The surface to picture is a stretch of beta sheet on our target, ribosomal protein S3 from Sorangium. It has an exposed strand edge and a hydrophobic face bordered by charged residues. A 79-residue minibinder covers it, laying its second strand along that edge.

Here is the target: MSTRALLRVSLALLLATAGCDSAAEDDGSQPAPSASELPCETGEPMIRTDLFFGLDRFEEPPVTAEEWQDFVDTAVTPRFEDGLTQFDVDGQYLATTGELIHEDSRLIMLLHDGGQSASDAIDAIREEYKARFDQESVLRIDEPVCVDF

And here is the starting binder: MRIKYVAVVELYRSGHVHIFRADDLEALIELAEDAVREELPGAEVYAYRDDDYAYRAFYYEDGEAEARISVYDSKEVRR

The predicted pose of the binder on its target:
């Protein structure tokens, strides 16, 4: 007498709630961000890097639109030929006096796969801007994102 | 001069981006929220603070995200 086929009953109750604890955790040393840190339900994981460039210069006229475009064409585009968007940004500084001081700025938004090569290229852009226009800083913000075509 | 806080305000409907800097966190947050309310007076807000953000807020209308505020301690971002 052959035994009856047993139906597996319990598999339908396995909840797939385990697995979204990989939300972006900064590892503290500020190495190149990894796109794989973000679990995407749709789209591909990538890194969005925002670079904010101040246009004001100490004892000189602000960086001109022509100087800015030359910088983009010579320093940014060669390093990120496919993944660059730029914006004019309303920048403002709230002084300790309570006065709101307007500071013209530019934003470059880069979309990339992450990794050390991309991070080094981004930092090279920042160092070139600082040297060319005597700037103390170029703000860099990295964020994991999900990108869907 | 090194400013303690940076706020980035993204207004998705218009595509406008603002960057604010200040030493006073609560004043900076108020300034950023005012910028959003100028375009989105009735939006619902969800806001929080954690180790990554001195302040973060998402603004919704009709179930859709319409704006985001992100406030960073300047020590937490690359300069």
């Amino acid at each position: 007498m052959s035994t009856r086929a047993l139906l597996r009953v319990s598999l339908a109750l396995l909840l797939a709630t385990a697995g979204c604890d990989s939300a972006a955790e900064d590892d503290g040393s500020q190495p190149a961000p990894s796109a794989s840190e973000l679990p995407c339900e749709t789209g591909e994981p990538m890194i969005r890097t925002d670079l904010f460039f101040g246009l004001d210069r100490f004892e000189e006229p602000p960086v001109t639109a022509e100087e800015w475009q030359d910088f983009v064409d010579t320093a940014v585009t060669p390093r990120f030929e496919d993944g660059l968007t730029q914006f004019d940004v309303d920048g403002q500084y709230l002084a300790t006096t309570g006065e709101l001081i307007h500071e013209d700025s530019r934003l470059i938004m880069l979309l990339h796969d992450g990794g050390q090569s991309a991070s080094d290229a981004i930092d090279a852009i920042r160092e070139e801007y600082k040297a060319r226009f005597d700037q103390e800083s170029v703000l860099r913000i990295d964020e994991p994102v999900c990108v869907d075509f | 001069m090194r400013i303690k806080y940076v706020a980035v305000v993204e207004l998705y409907r218009s595509g406008h981006v603002h960057i604010f800097r200040a030493d006073d966190l609560e004043a900076l947050i108020e300034l950023a929220e005012d910028a959003v309310r100028e375009e989105l007076p009735g939006a619902e807000v969800y806001a929080y603070r954690d180790d990554d953000y001195a302040y973060r807020a998402f603004y919704y209308e009709d179930g859709e995200a319409e704006a985001r505020i992100s406030v960073y301690d300047s020590k937490e971002v690359r300069r």

Every structure and outcome I describe is a computed prediction, untested by experiment. Substitutions are always in the binder, and each variant is built from and compared with the current lead, initially this starting design.

We begin with Y72F and R78E. Y72 rests on target I141, while R78, in the binder's tail, makes a salt bridge with target D142 and hydrogen bonds with Q30, P31, R126 and R140. The pair is a predicted loss for binding. F72 keeps its contact, but the binder shifts and E78 only grazes target R126. Reversing the charge near an aspartate may be the trouble.

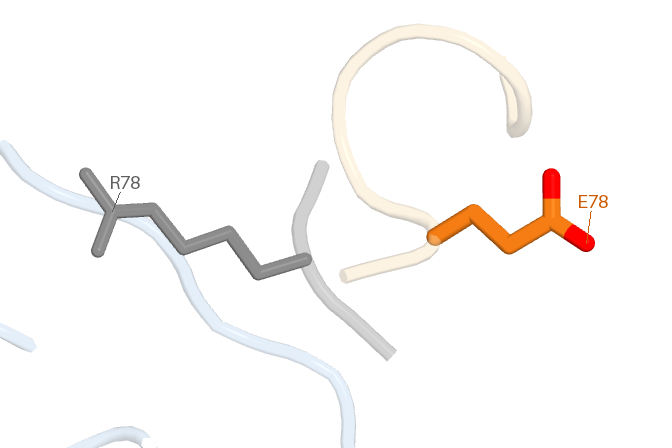
R78E, with the old binder overlaid on the new pose, shows the old side chain in gray and the new in orange; target residues, otherwise blue, are too distant to appear. Here and below, any dashes link polar atoms that lie close in one sampled model; the text counts only contacts that most of the models share.

Now take Y72W and R78I, with the same contacts at stake. Their predicted effect on binding is neutral, so the lead stands. In a shifted pose, W72 still meets target I141, and I78 lies against target L139. Hydrophobic packing may offset the lost polar bonds.

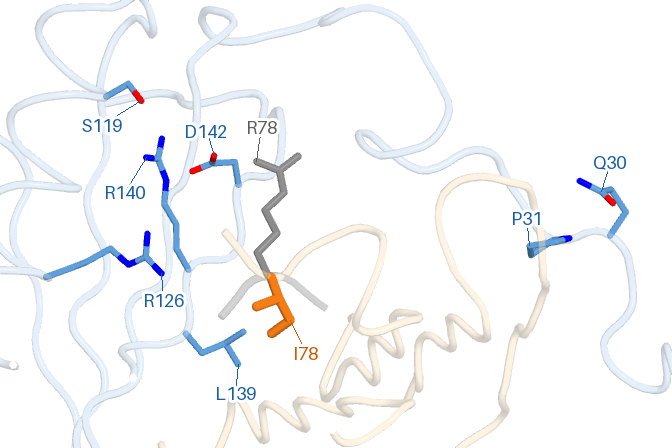
R78I is shown with target residues including Q30, R126, L139, R140 and D142.

Next come D23L and V77S. D23 only brushes target T96, while V77 sits against target L139. What the pair does to modelled binding is weaken it. No reliable pose emerges, though serine would plausibly suit a leucine neighbour less well than valine does.

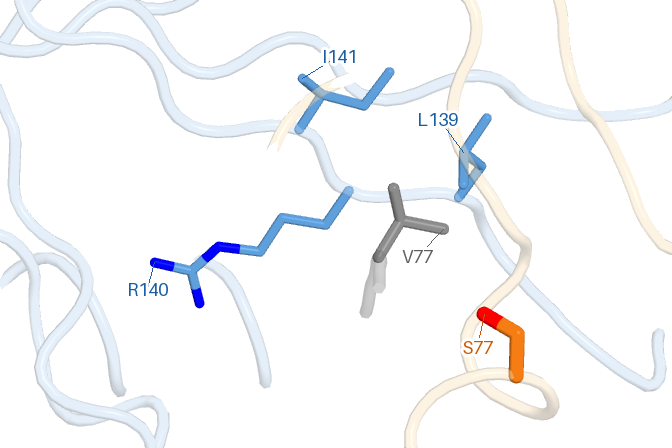
V77S is overlaid on the earlier pose beside target L139, R140 and I141.

What about A22L with V77M? A22 touches target L94, and V77 touches target L139. This is a computed loss for binding. The binder's placement is uncertain; either larger side chain might crowd its site.

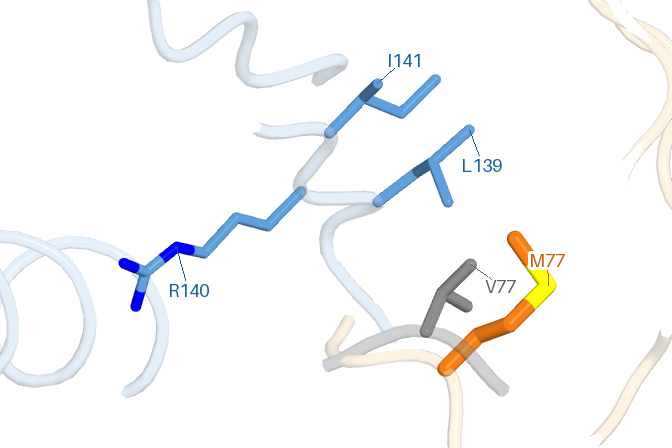
V77M is shown with target L139, R140 and I141.

E10N comes alone, replacing a first-strand glutamate that forms a salt bridge with target R48. Its predicted effect on binding is a reduction. There is no dependable structure to inspect, but asparagine is shorter and uncharged, so losing the bridge is the likely cost.

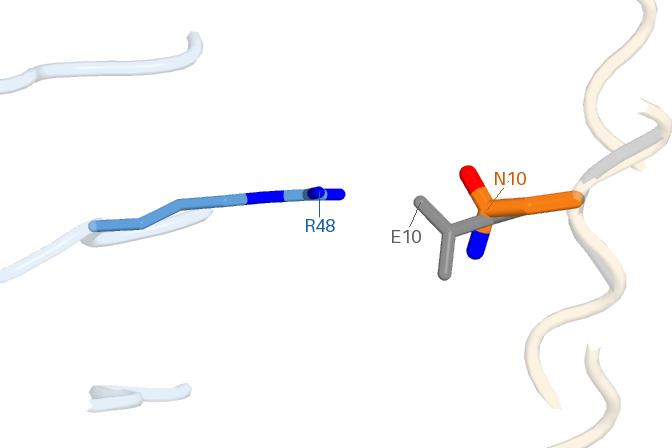
E10N is overlaid on the earlier pose beside target R48.

V8L and I19V change two residues that lean on target F52. I19 also touches target V89 and pairs its backbone with target D90 and Q92. Together they leave predicted binding about as it is, and neither is kept. Both still reach F52, but the pose moves, V19 loses target V89 and D90, and binder V77 leaves target L139. Those losses don't explain an even result.

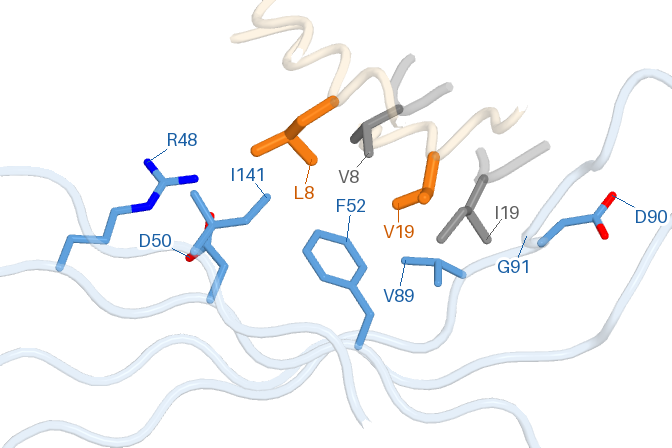
I19V and V8L appear with target residues including F52, V89 and D90.

Now R78I alone, replacing the arginine that ties the tail to target Q30, R140 and D142. It is binding-neutral in the prediction and is not adopted. The binder shifts, and I78 finds target L139 as binder V77 loses it. Since the result matches the earlier pair, Y72W apparently makes little difference there.

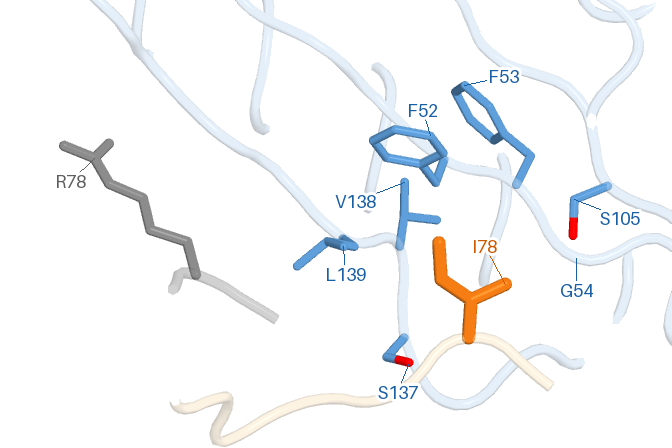
R78I, with the old binder overlaid on the new pose, appears with target residues including F52, V138 and L139.

Consider V17S with A27L. V17 nestles against target V89 and L107, while A27, in the binder's helix, scarcely reaches target L94. The computed effect on binding is a reduction. In the altered pose, S17 makes a backbone hydrogen bond with target D90, and L27 contacts target L94. These gains probably fail to repay the valine's lost hydrophobic packing.

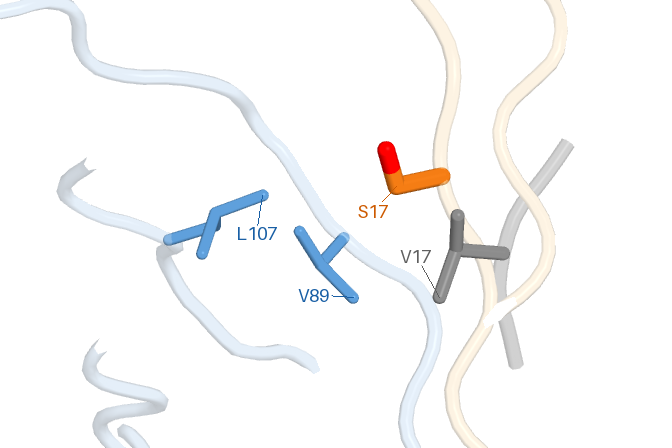
V17S is shown with target V89 and L107.

Then we have V6W and R21Y. V6 touches target L139; R21 pairs its backbone with target Q92 and L94 and forms a salt bridge with target E103. What they do to predicted binding is weaken it. The pose is unresolved, so the tryptophan's bulk and the missing charge both remain suspects.

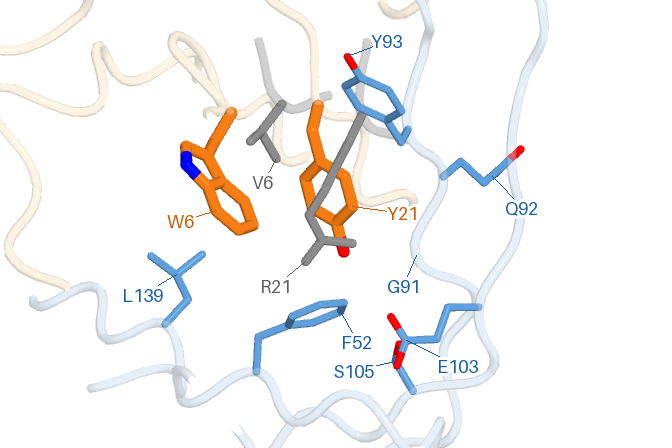
R21Y and V6W appear with target residues including F52, Q92, E103 and L139.

L31D and R68Y involve separate sites. L31, in the helix, meets target L100, while R68 bridges to target E143 close to the positive target R48. The pair is a large predicted loss for binding. No trustworthy pose comes back. Putting a charge against leucine seems costly, although we cannot separate that from R68Y.

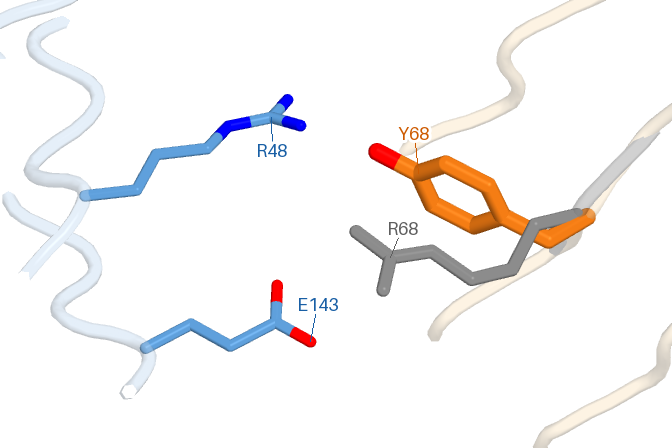
R68Y is overlaid on the earlier pose beside target R48 and E143.

R68H and R78M replace the arginines paired with target E143 and D142, respectively. Judged against the current lead, their modelled effect on binding is a reduction. H68 has no stable partner, M78 lies on target L139, and the shifted pose brings binder E10 near target D50. Lost salt bridges and this repulsion between acids may both contribute.

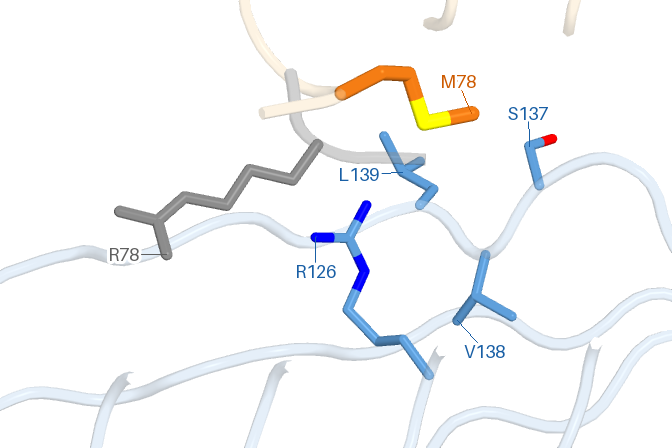
R78M, with the old binder overlaid on the new pose, appears with target R126, S137, V138 and L139.

Now try I19Q with R68P. Recall that I19 touches target F52 and V89, and R68 pairs with target E143. These leave expected binding about where it is, so the lead is unchanged. The pose shifts, with Q19 keeping target F52 and the backbone pairing, and P68 making no lasting contact. Perhaps binder R68 is dispensable because nearby target R48 offsets its attraction, though Q19 could be compensating.

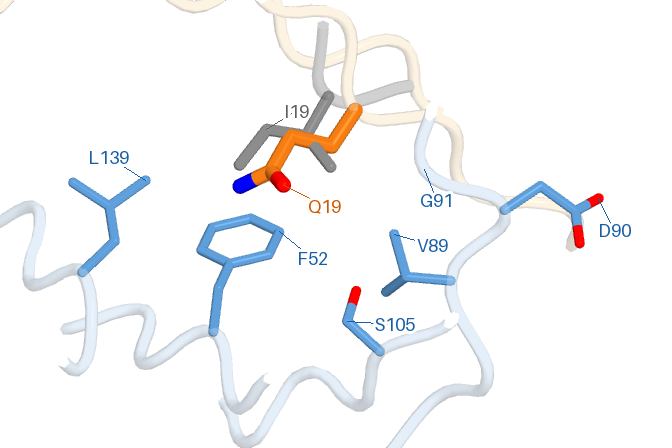
I19Q appears with target residues including F52, V89 and D90.

L31V and Y72T shorten the side chains resting on target L100 and I141, respectively. This is a large computed loss for binding. The binder cannot be placed with confidence. Smaller residues may fall short of their partners, and since both variants at position 31 fare very badly, I suspect that leucine matters, though neither isolates it.

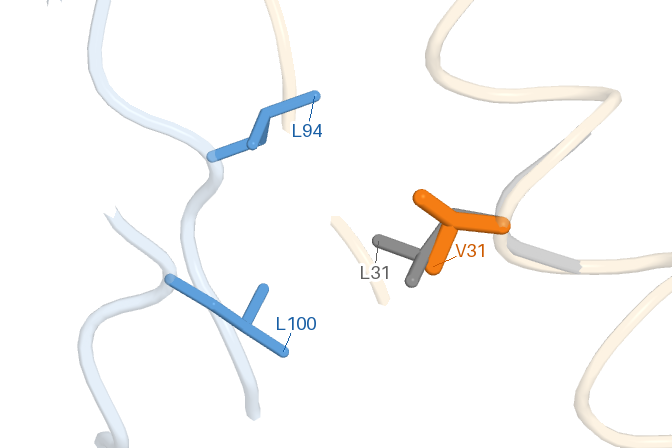
L31V is overlaid on the earlier pose beside target L94 and L100.

I19L moves just a branch in the side chain touching target F52 and V89. Its predicted effect on binding is a large improvement, and this becomes the current lead. The pose adjusts, and L19 keeps target F52 and the backbone bonds to target D90 and Q92, while letting go of V89. The contacts alone don't explain the gain. Leucine's shape may seat the strand better than isoleucine's does.

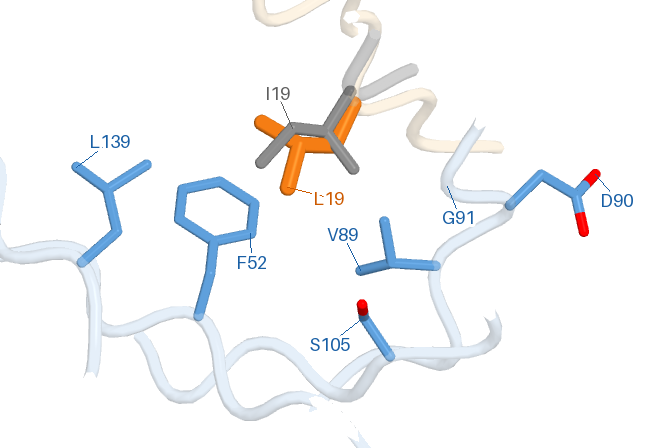
I19L appears with target residues including F52, V89, D90 and L139.

From that lead come E10V and L19V, changing the partners of target R48 and F52. What they do to predicted binding is weaken it sharply. No convincing pose is found. Removing the salt bridge and giving up the leucine probably both hurt, as the single substitutions at these positions suggest.

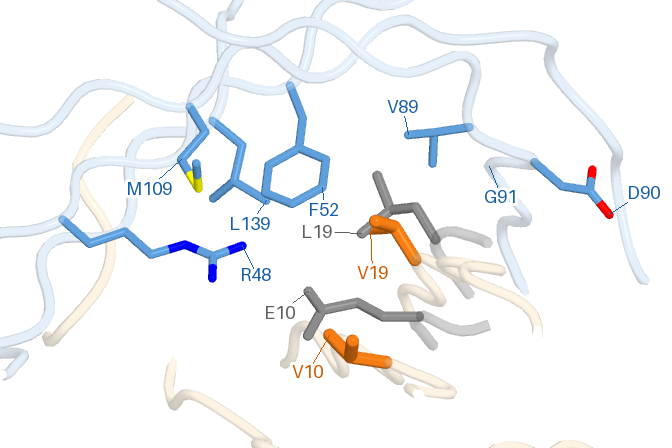
L19V and E10V appear with target residues including R48, F52 and V89.

I3A and D52R both fall in binder loops. I3 touches target Y93, while D52 has no regular partner. The pair is a predicted gain for binding, and both join L19 in the current lead. With a shift in pose, A3 still touches Y93, and R52 hydrogen bonds to the backbone of target D142. A positive side chain plausibly suits this acidic stretch, although the alanine may contribute too.

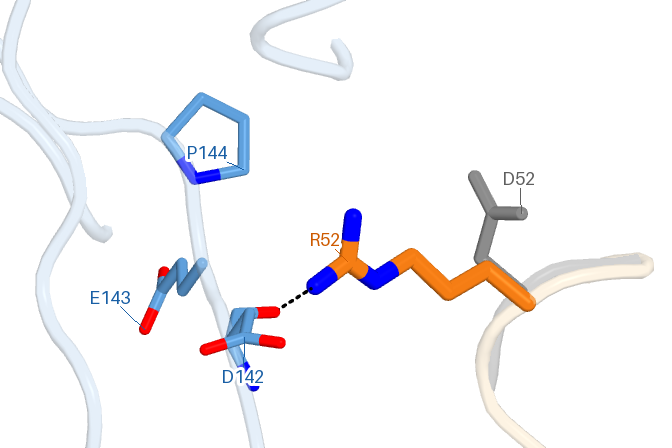
D52R, with the old binder overlaid on the new pose, appears with target D142, E143 and P144.

Now take F20I and R79Q. F20 lies against target Q92, and the backbone of R79 bonds to target R126. The computed effect on binding is an improvement, so both are kept. Those contacts survive as the pose moves. Binder Q79 and L19 now reach target L139, and the R78 backbone regains its bond to target R126, while binder R21 and L31 lose target E103 and L100. Closer packing around L139, or less positive charge near R126, could account for the gain, but neither substitution is tested alone.

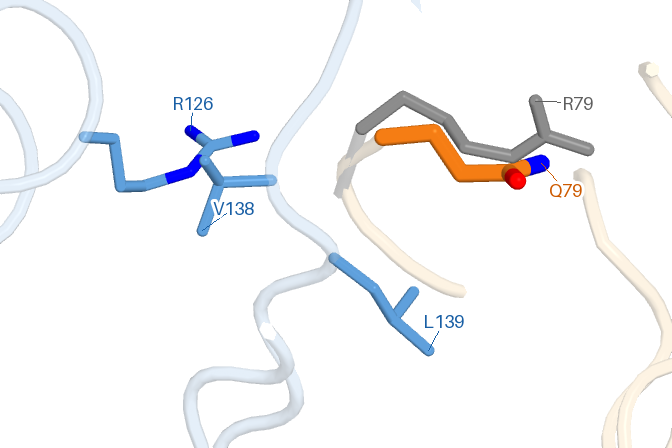
R79Q, with the old binder overlaid on the new pose, appears with target R126, V138 and L139.

That makes the best design the one carrying I3A, I19L, F20I, D52R and R79Q. It has a confidently modelled interface and is predicted to bind far better than the start.

Here is its sequence: MRAKYVAVVELYRSGHVHLIRADDLEALIELAEDAVREELPGAEVYAYRDDRYAYRAFYYEDGEAEARISVYDSKEVRQ

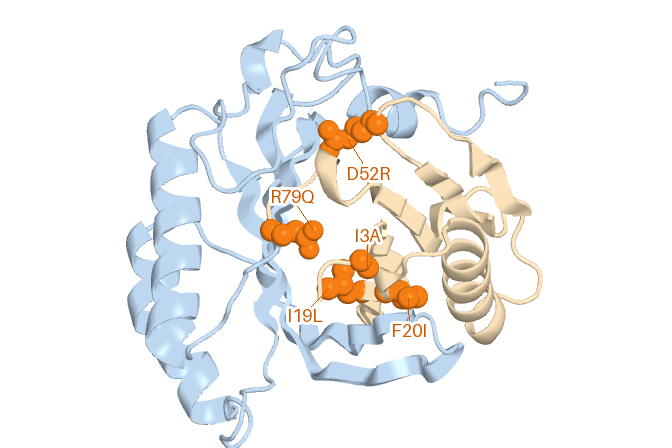
The final complex shows the target in pale blue and the binder in pale orange, with side chains that differ from the start as orange spheres.

So what does this target want? The predictions favor a binder strand whose backbone, at positions 17, 19 and 21, pairs with target D90, Q92 and L94. The clearest side-chain preference is leucine at 19, against target F52 and L139. Around it, they favor keeping hydrophobic valines at 8, 17 and 77, leucine at 31 and an aromatic ring at 72, though that evidence comes from paired substitutions.

At the rim, they favor glutamate at 10 facing target R48, and the combinations that put arginine at 52 near target D142 and neutral glutamine at 79 near target R126. Position 78 accepts arginine or isoleucine. They argue against acids at 31 or 78, serine at 17 or 77, and extra bulk at 6 or 22, each with the caution that another substitution comes alongside it.